# Mutating a helical minibinder against a DUF3291 protein

The starting design was a 63-residue, three-helix minibinder against a DUF3291 domain-containing protein from Flavobacteriaceae.

Target: MNYYFAQVNIAKSKYPLEDTRMADFVNNTARINAIAEKSPGFVWRWVEEPNSGVSEIFGDPALVVNMSIWESRETLMEFTYQSPHVEIYKRKNEWFDKLNSAHMVCFFTQKREISLSEAKKRLDHLNTMGETPIAFTFKSSFSPGDVEPFLANKTDGL

Starting binder: MTLSEFKKMSREEQEAAIKEEREEMREMLEELEDIDPDEREDLKAMFDQWLDAMYDIMEEKEQ

The binder's second and third helices lay against the target's helical surface around Met77, Tyr81 and Tyr89, with the third also reaching the loop containing Phe138. Acidic binder residues paired with nearby target lysines. Throughout, residues numbered 63 or below are the binder's, and higher numbers are the target's.

All structures and outcomes here were computed, with no affinities measured.

## 1. I35G and Q49D

Per the model, I35G with Q49D probably impaired target recognition severely, and the starting design stayed. Ile35 had rested on Tyr89, while Gln49 had hydrogen-bonded to Arg73 and the backbone of Phe138 and Ser140. The mutant could not be placed reliably, so its contacts offered no explanation.

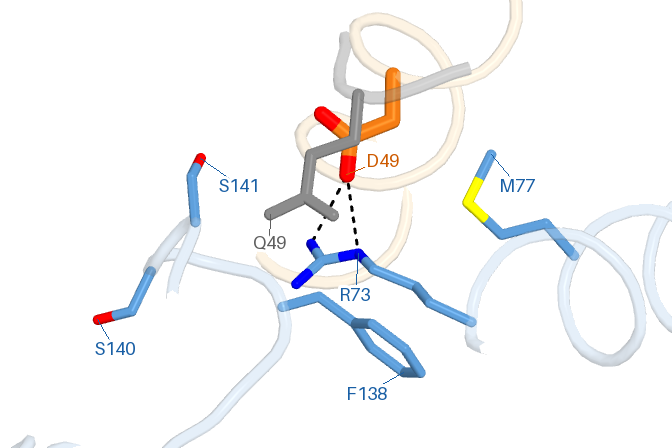
Q49D near Arg73, Met77, Phe138 and Ser140, with the old side chain gray, the new one orange and target residues blue. The close-ups each come from a single predicted structure, whose polar contacts are dashed; the text follows the consensus of the predictions, so the two can differ.

## 2. T2Y and M46W

Predicted affinity following T2Y and M46W turned out lower, so both were dropped. Tyr2 touched Glu78 as threonine had. Trp46 kept methionine's contacts with Met77, Thr80 and Phe138 and added Tyr81, but Met25 and Phe47 lost Tyr81, and Leu3 lost Glu74. The bulky indole may have crowded its neighbors.

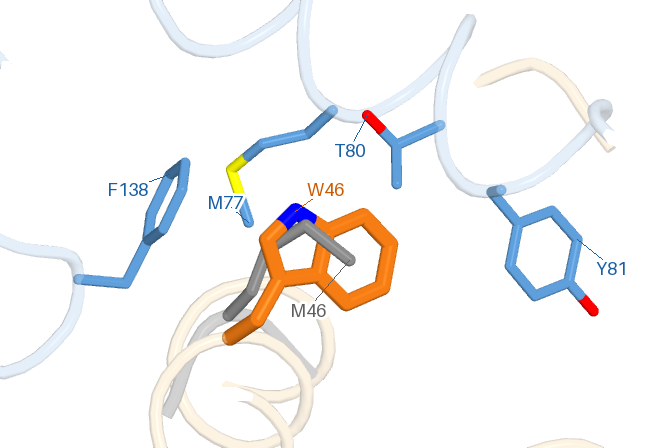
M46W beside Met77, Thr80, Tyr81 and Phe138.

## 3. M25F and D42W

With M25F and D42W, the binder's predicted engagement was impaired, and neither was kept. Phe25 still lay against Tyr81. Trp42 spread over His103, Met104, Thr137 and Lys139, giving up aspartate's hydrogen bond to His103 and salt bridge to Lys139. Nonpolar bulk may have been a poor trade for those polar links.

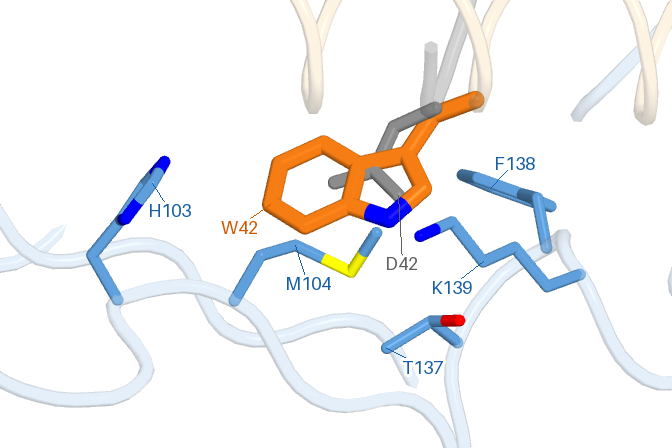
D42W beside His103, Met104, Thr137 and Lys139.

## 4. Q49Y

Q49Y appeared to render the modelled binder less potent than the best design so far, and was discarded. Tyrosine touched Arg73, Met77 and Ser141 and hydrogen-bonded to Glu74, but lost all of glutamine's original hydrogen bonds. The grip on the backbone of Phe138 and Ser140 probably mattered more than the new contacts.

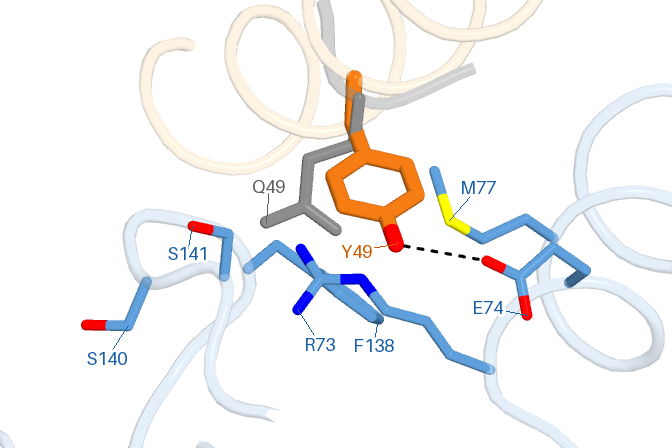
Q49Y among Arg73, Glu74, Met77, Phe138, Ser140 and Ser141.

## 5. Q49D

By the model's account, Q49D alone weakened recognition sharply, so Gln49 stayed. Aspartate formed a salt bridge with Arg73 and touched Met77 but no longer reached the Phe138 loop. It is shorter than glutamine and lacks the amide hydrogen-bond donor. This mutation could have accounted for much of the loss in round 1.

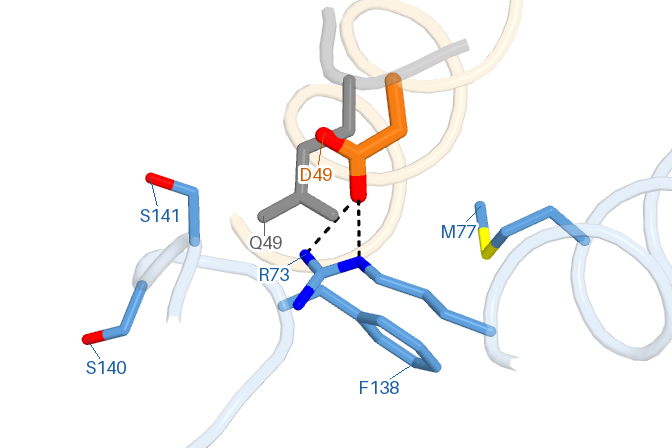
Q49D with Arg73, Met77, Phe138 and Ser140.

## 6. E31I and D42S

Computed affinity after E31I and D42S came out far lower, and the pair was rejected. Ile31 still touched Lys90 but could not pair with its charge. Ser42 only grazed the target, losing the bonds to His103 and Lys139. Removing both salt bridges plausibly hurt, though Glu21 and Glu24 also lost contacts with Tyr81.

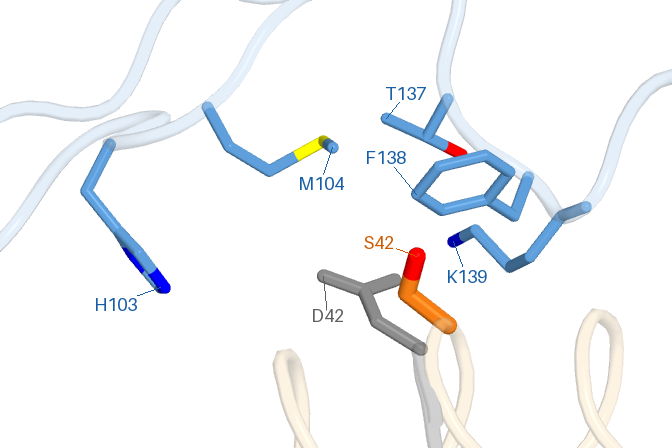
D42S near His103, Met104, Thr137, Phe138 and Lys139.

## 7. E21D and F47I

When the binder took on E21D and F47I, its predicted engagement was preserved, and the starting design remained in place. The shorter Asp21 still hydrogen-bonded to Tyr81. Ile47 lost phenylalanine's contact with that ring, suggesting the contact had contributed little.

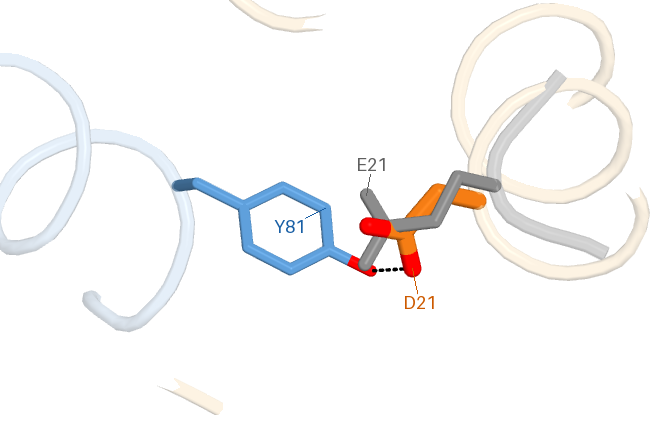
E21D beside Tyr81.

## 8. W50Y and A53L

W50Y with A53L made the binder more potent in the prediction, giving a new best design so far. Tyr50 retained tryptophan's contacts with Met77 and Glu78 and added Tyr81. Leu53 reached Glu74, where alanine had made no lasting contact. Together they seemed to cover the target helix better, though either might have driven the gain.

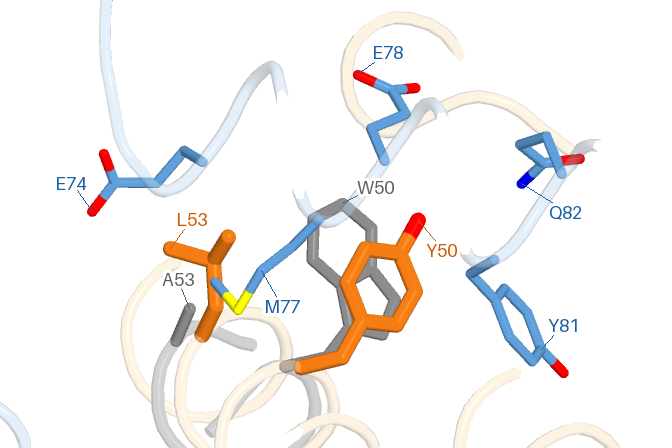
W50Y and A53L along Glu74, Met77, Glu78 and Tyr81.

## 9. D42E and Q49E

According to the model, D42E with Q49E probably impaired recognition, so neither went forward. Glu42 kept the His103 hydrogen bond but lost the Lys139 salt bridge. Glu49 paired with Arg73 yet lost the loop backbone bonds. Glutamate nearly matches glutamine in shape, which hinted that the amide itself mattered, although D42E confounded the comparison.

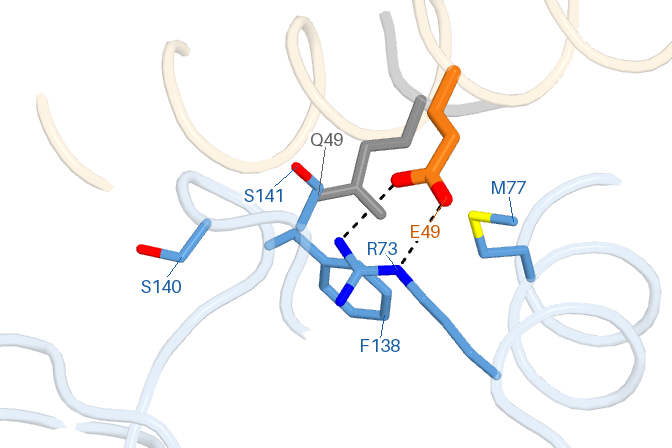
Q49E with Arg73, Met77, Phe138 and Ser140.

## 10. L3F and L32I

Predicted affinity following L3F and L32I was essentially unchanged, and they were not adopted. Phe3 added a contact with Glu74 and kept the backbone hydrogen bond to Glu78. Ile32 lay against Tyr89 and Lys90 as leucine had. Both hydrophobic replacements apparently did much the same job as the originals.

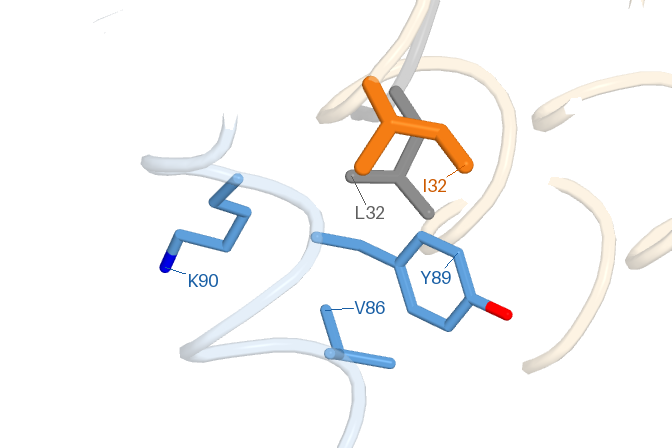
L32I near Val86, Tyr89 and Lys90.

## 11. M46F

Once the binder carried M46F, its predicted engagement was enhanced, and this became the best design so far. Phenylalanine touched the same residues as methionine now did: Met77, Thr80, Tyr81 and Phe138. The contacts therefore did not explain the gain. A rigid ring may have filled this largely nonpolar pocket better, without tryptophan's bulk.

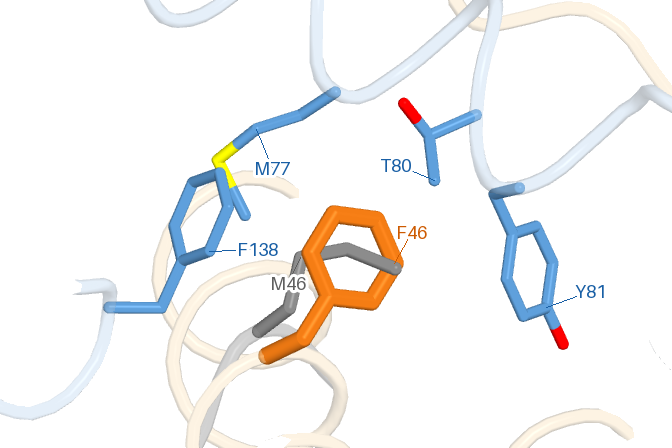
M46F among Met77, Thr80, Tyr81 and Phe138.

## 12. M1Y and T2N

M1Y with T2N left the modelled binder less potent than the best design so far, and both were dropped. Tyr1 kept the backbone hydrogen bond to Gln82, while Asn2, like threonine, only brushed Glu78 and Gln82. Nothing in these contacts accounted for the decline.

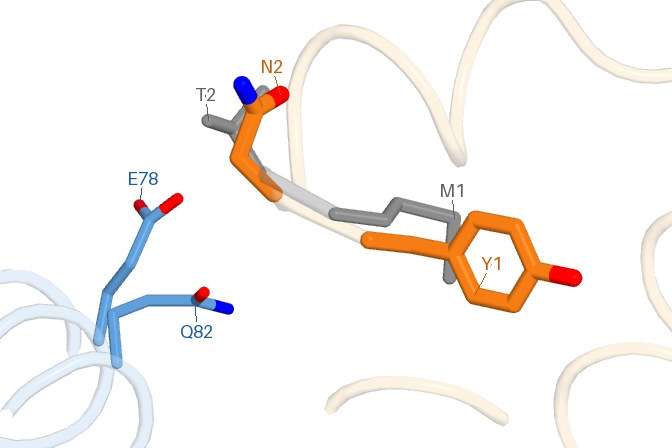
M1Y and T2N near Glu78 and Gln82.

## 13. F46L

Per the model, F46L probably weakened recognition, so Phe46 stayed. Leucine kept Thr80 and Phe138 but lost Met77 and Tyr81. Hydrophobicity alone seemed insufficient, since the smaller side chain no longer spanned the pocket.

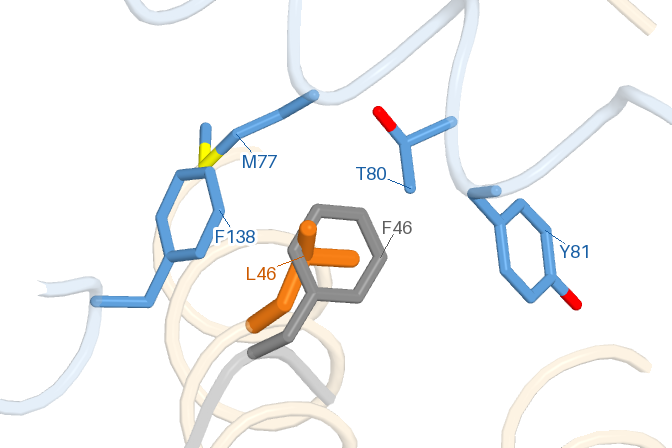
F46L among Met77, Thr80, Tyr81 and Phe138.

## 14. M1Y and L43Y

Computed affinity with M1Y and L43Y turned out lower, and neither was retained. Tyr1 again held the backbone bond to Gln82. Tyr43 added Val86 to leucine's contact with Tyr89, but Ile35 lost Tyr89 and Glu31 stopped packing against Lys90. Crowding was possible, though M1Y had also appeared in the previous losing pair.

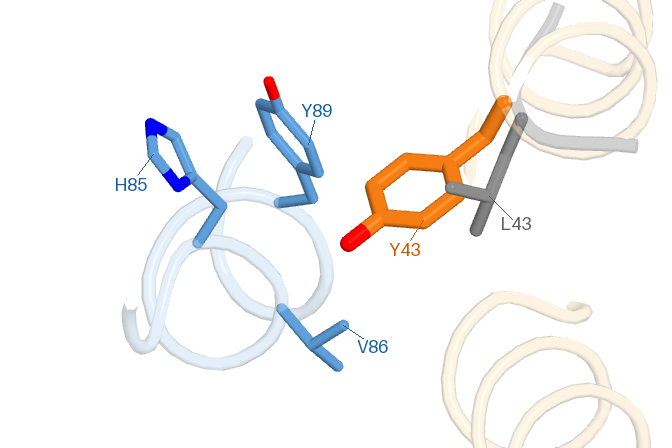
L43Y beside His85, Val86 and Tyr89.

## 15. E41W and A45D

With E41W and A45D, predicted engagement held steady, so the best design so far was unchanged. Trp41 gave up glutamate's salt bridge to Lys139 and made no stable contact. Asp45 touched Phe138 and Lys139 as alanine had. That salt bridge looked dispensable, perhaps because Asp42 also paired with this lysine.

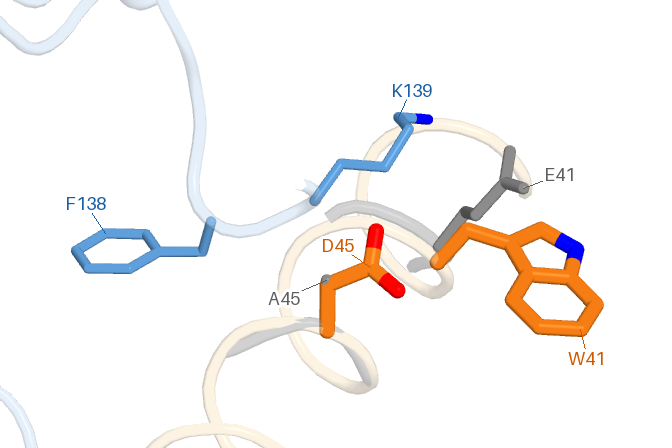
E41W and A45D near Phe138 and Lys139.

## 16. M25L and L53H

M25L with L53H rendered the binder far less potent in the model, and both were rejected. Leu25 lost methionine's contact with Tyr81, and Ile35 lost Tyr89. His53 kept Glu74 and added Met77. Poorer packing on the tyrosines, or a polar ring against Met77, could have been responsible.

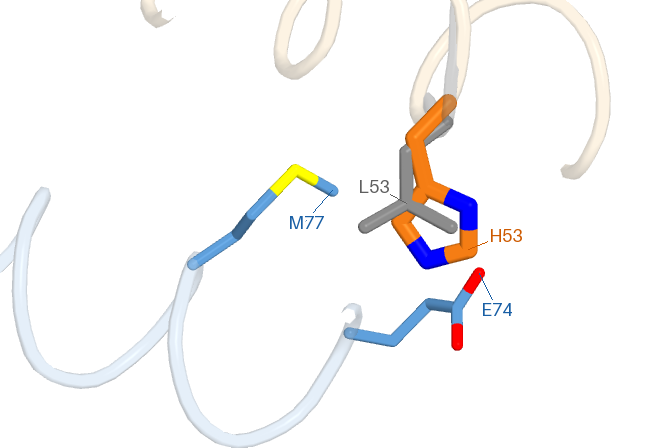
L53H beside Glu74 and Met77.

## 17. M28D and F47Y

The model indicated that M28D with F47Y probably enhanced recognition, making this the best design so far. Asp28 touched Val86 as methionine had. Tyr47 stayed on Tyr81 and gained packing and a hydrogen bond with His85, while Leu32 picked up Val86. The added hydroxyl was a plausible cause, but it was never tested alone.

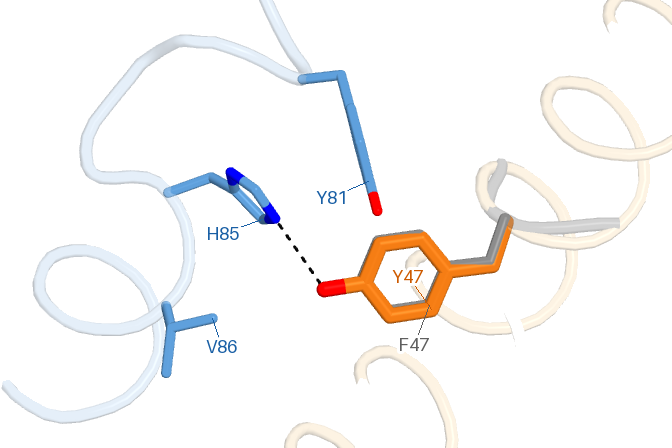
F47Y beside Tyr81, His85 and Val86.

## 18. D36L and E39L

Predicted affinity fell after D36L and E39L, so the acidic residues stayed. Asp36 had formed a salt bridge with Lys98, and Glu39 one with Lys92. Leu36 merely skimmed the surface, Leu39 kept only Tyr89, and Tyr47 lost its His85 hydrogen bond. This lysine-rich edge apparently suited carboxylates better than hydrocarbon.

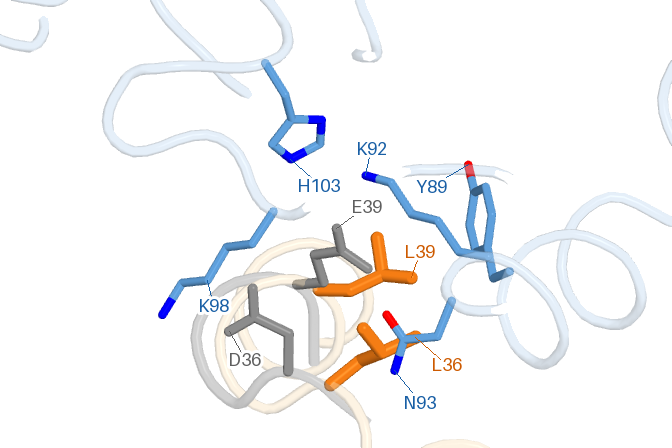
D36L and E39L near Tyr89, Lys92, Asn93 and Lys98.

## 19. A45L

When the binder took on A45L, its predicted engagement was preserved, and alanine was retained. Leucine touched Lys139 but lost Phe138. Together with round 15, this suggested a tolerant position with little to gain from a larger side chain.

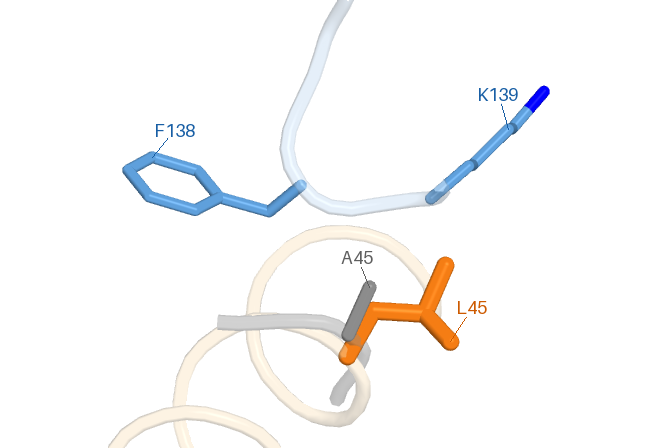
A45L near Phe138 and Lys139.

## The final design and what the target favors

The best design overall came from round 17. It carried M28D, M46F, F47Y, W50Y and A53L, and was predicted to bind far better than the start, with a confidently modelled interface.

Final binder: MTLSEFKKMSREEQEAAIKEEREEMREDLEELEDIDPDEREDLKAFYDQYLDLMYDIMEEKEQ

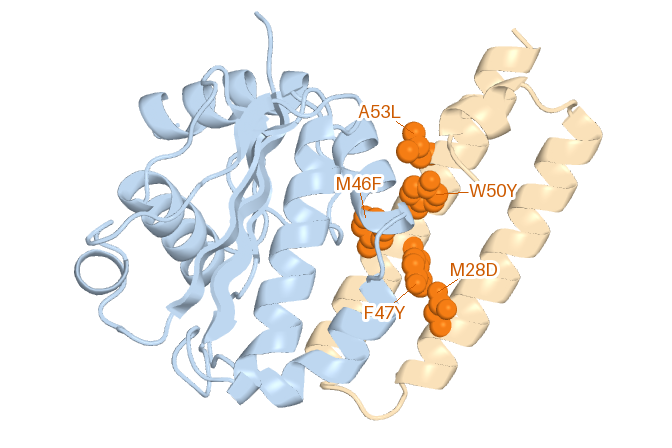
The whole final complex, with the target pale blue, the binder pale orange and the side chains that differ from the start as orange spheres.

The predictions favored an aromatic center on the binder's third helix. Phenylalanine at 46 had the clearest support, spanning the target's Met77, Thr80, Tyr81 and Phe138 and beating methionine and leucine. Tyr47 against His85, Tyr50 against Tyr81 and Leu53 against Glu74 were also favored, though each arrived in a pair. Met25, Leu32, Ile35 and Leu43 supplied hydrophobic packing on the target's Tyr81 and Tyr89.

Position 49 favored glutamine, whose amide bonded to the backbone of Phe138 and Ser140. Around the edge, the predictions favored acidic residues: Asp42 for His103 and Lys139, and Glu31, Asp36 and Glu39 for Lys90, Lys98 and Lys92, although that evidence also came from paired mutations.

The predictions argued against replacing Gln49, even to gain a salt bridge, and against stripping those edge charges. Tryptophan at 46 and the combination of M25L with L53H also fared poorly, whereas positions 41 and 45 appeared forgiving.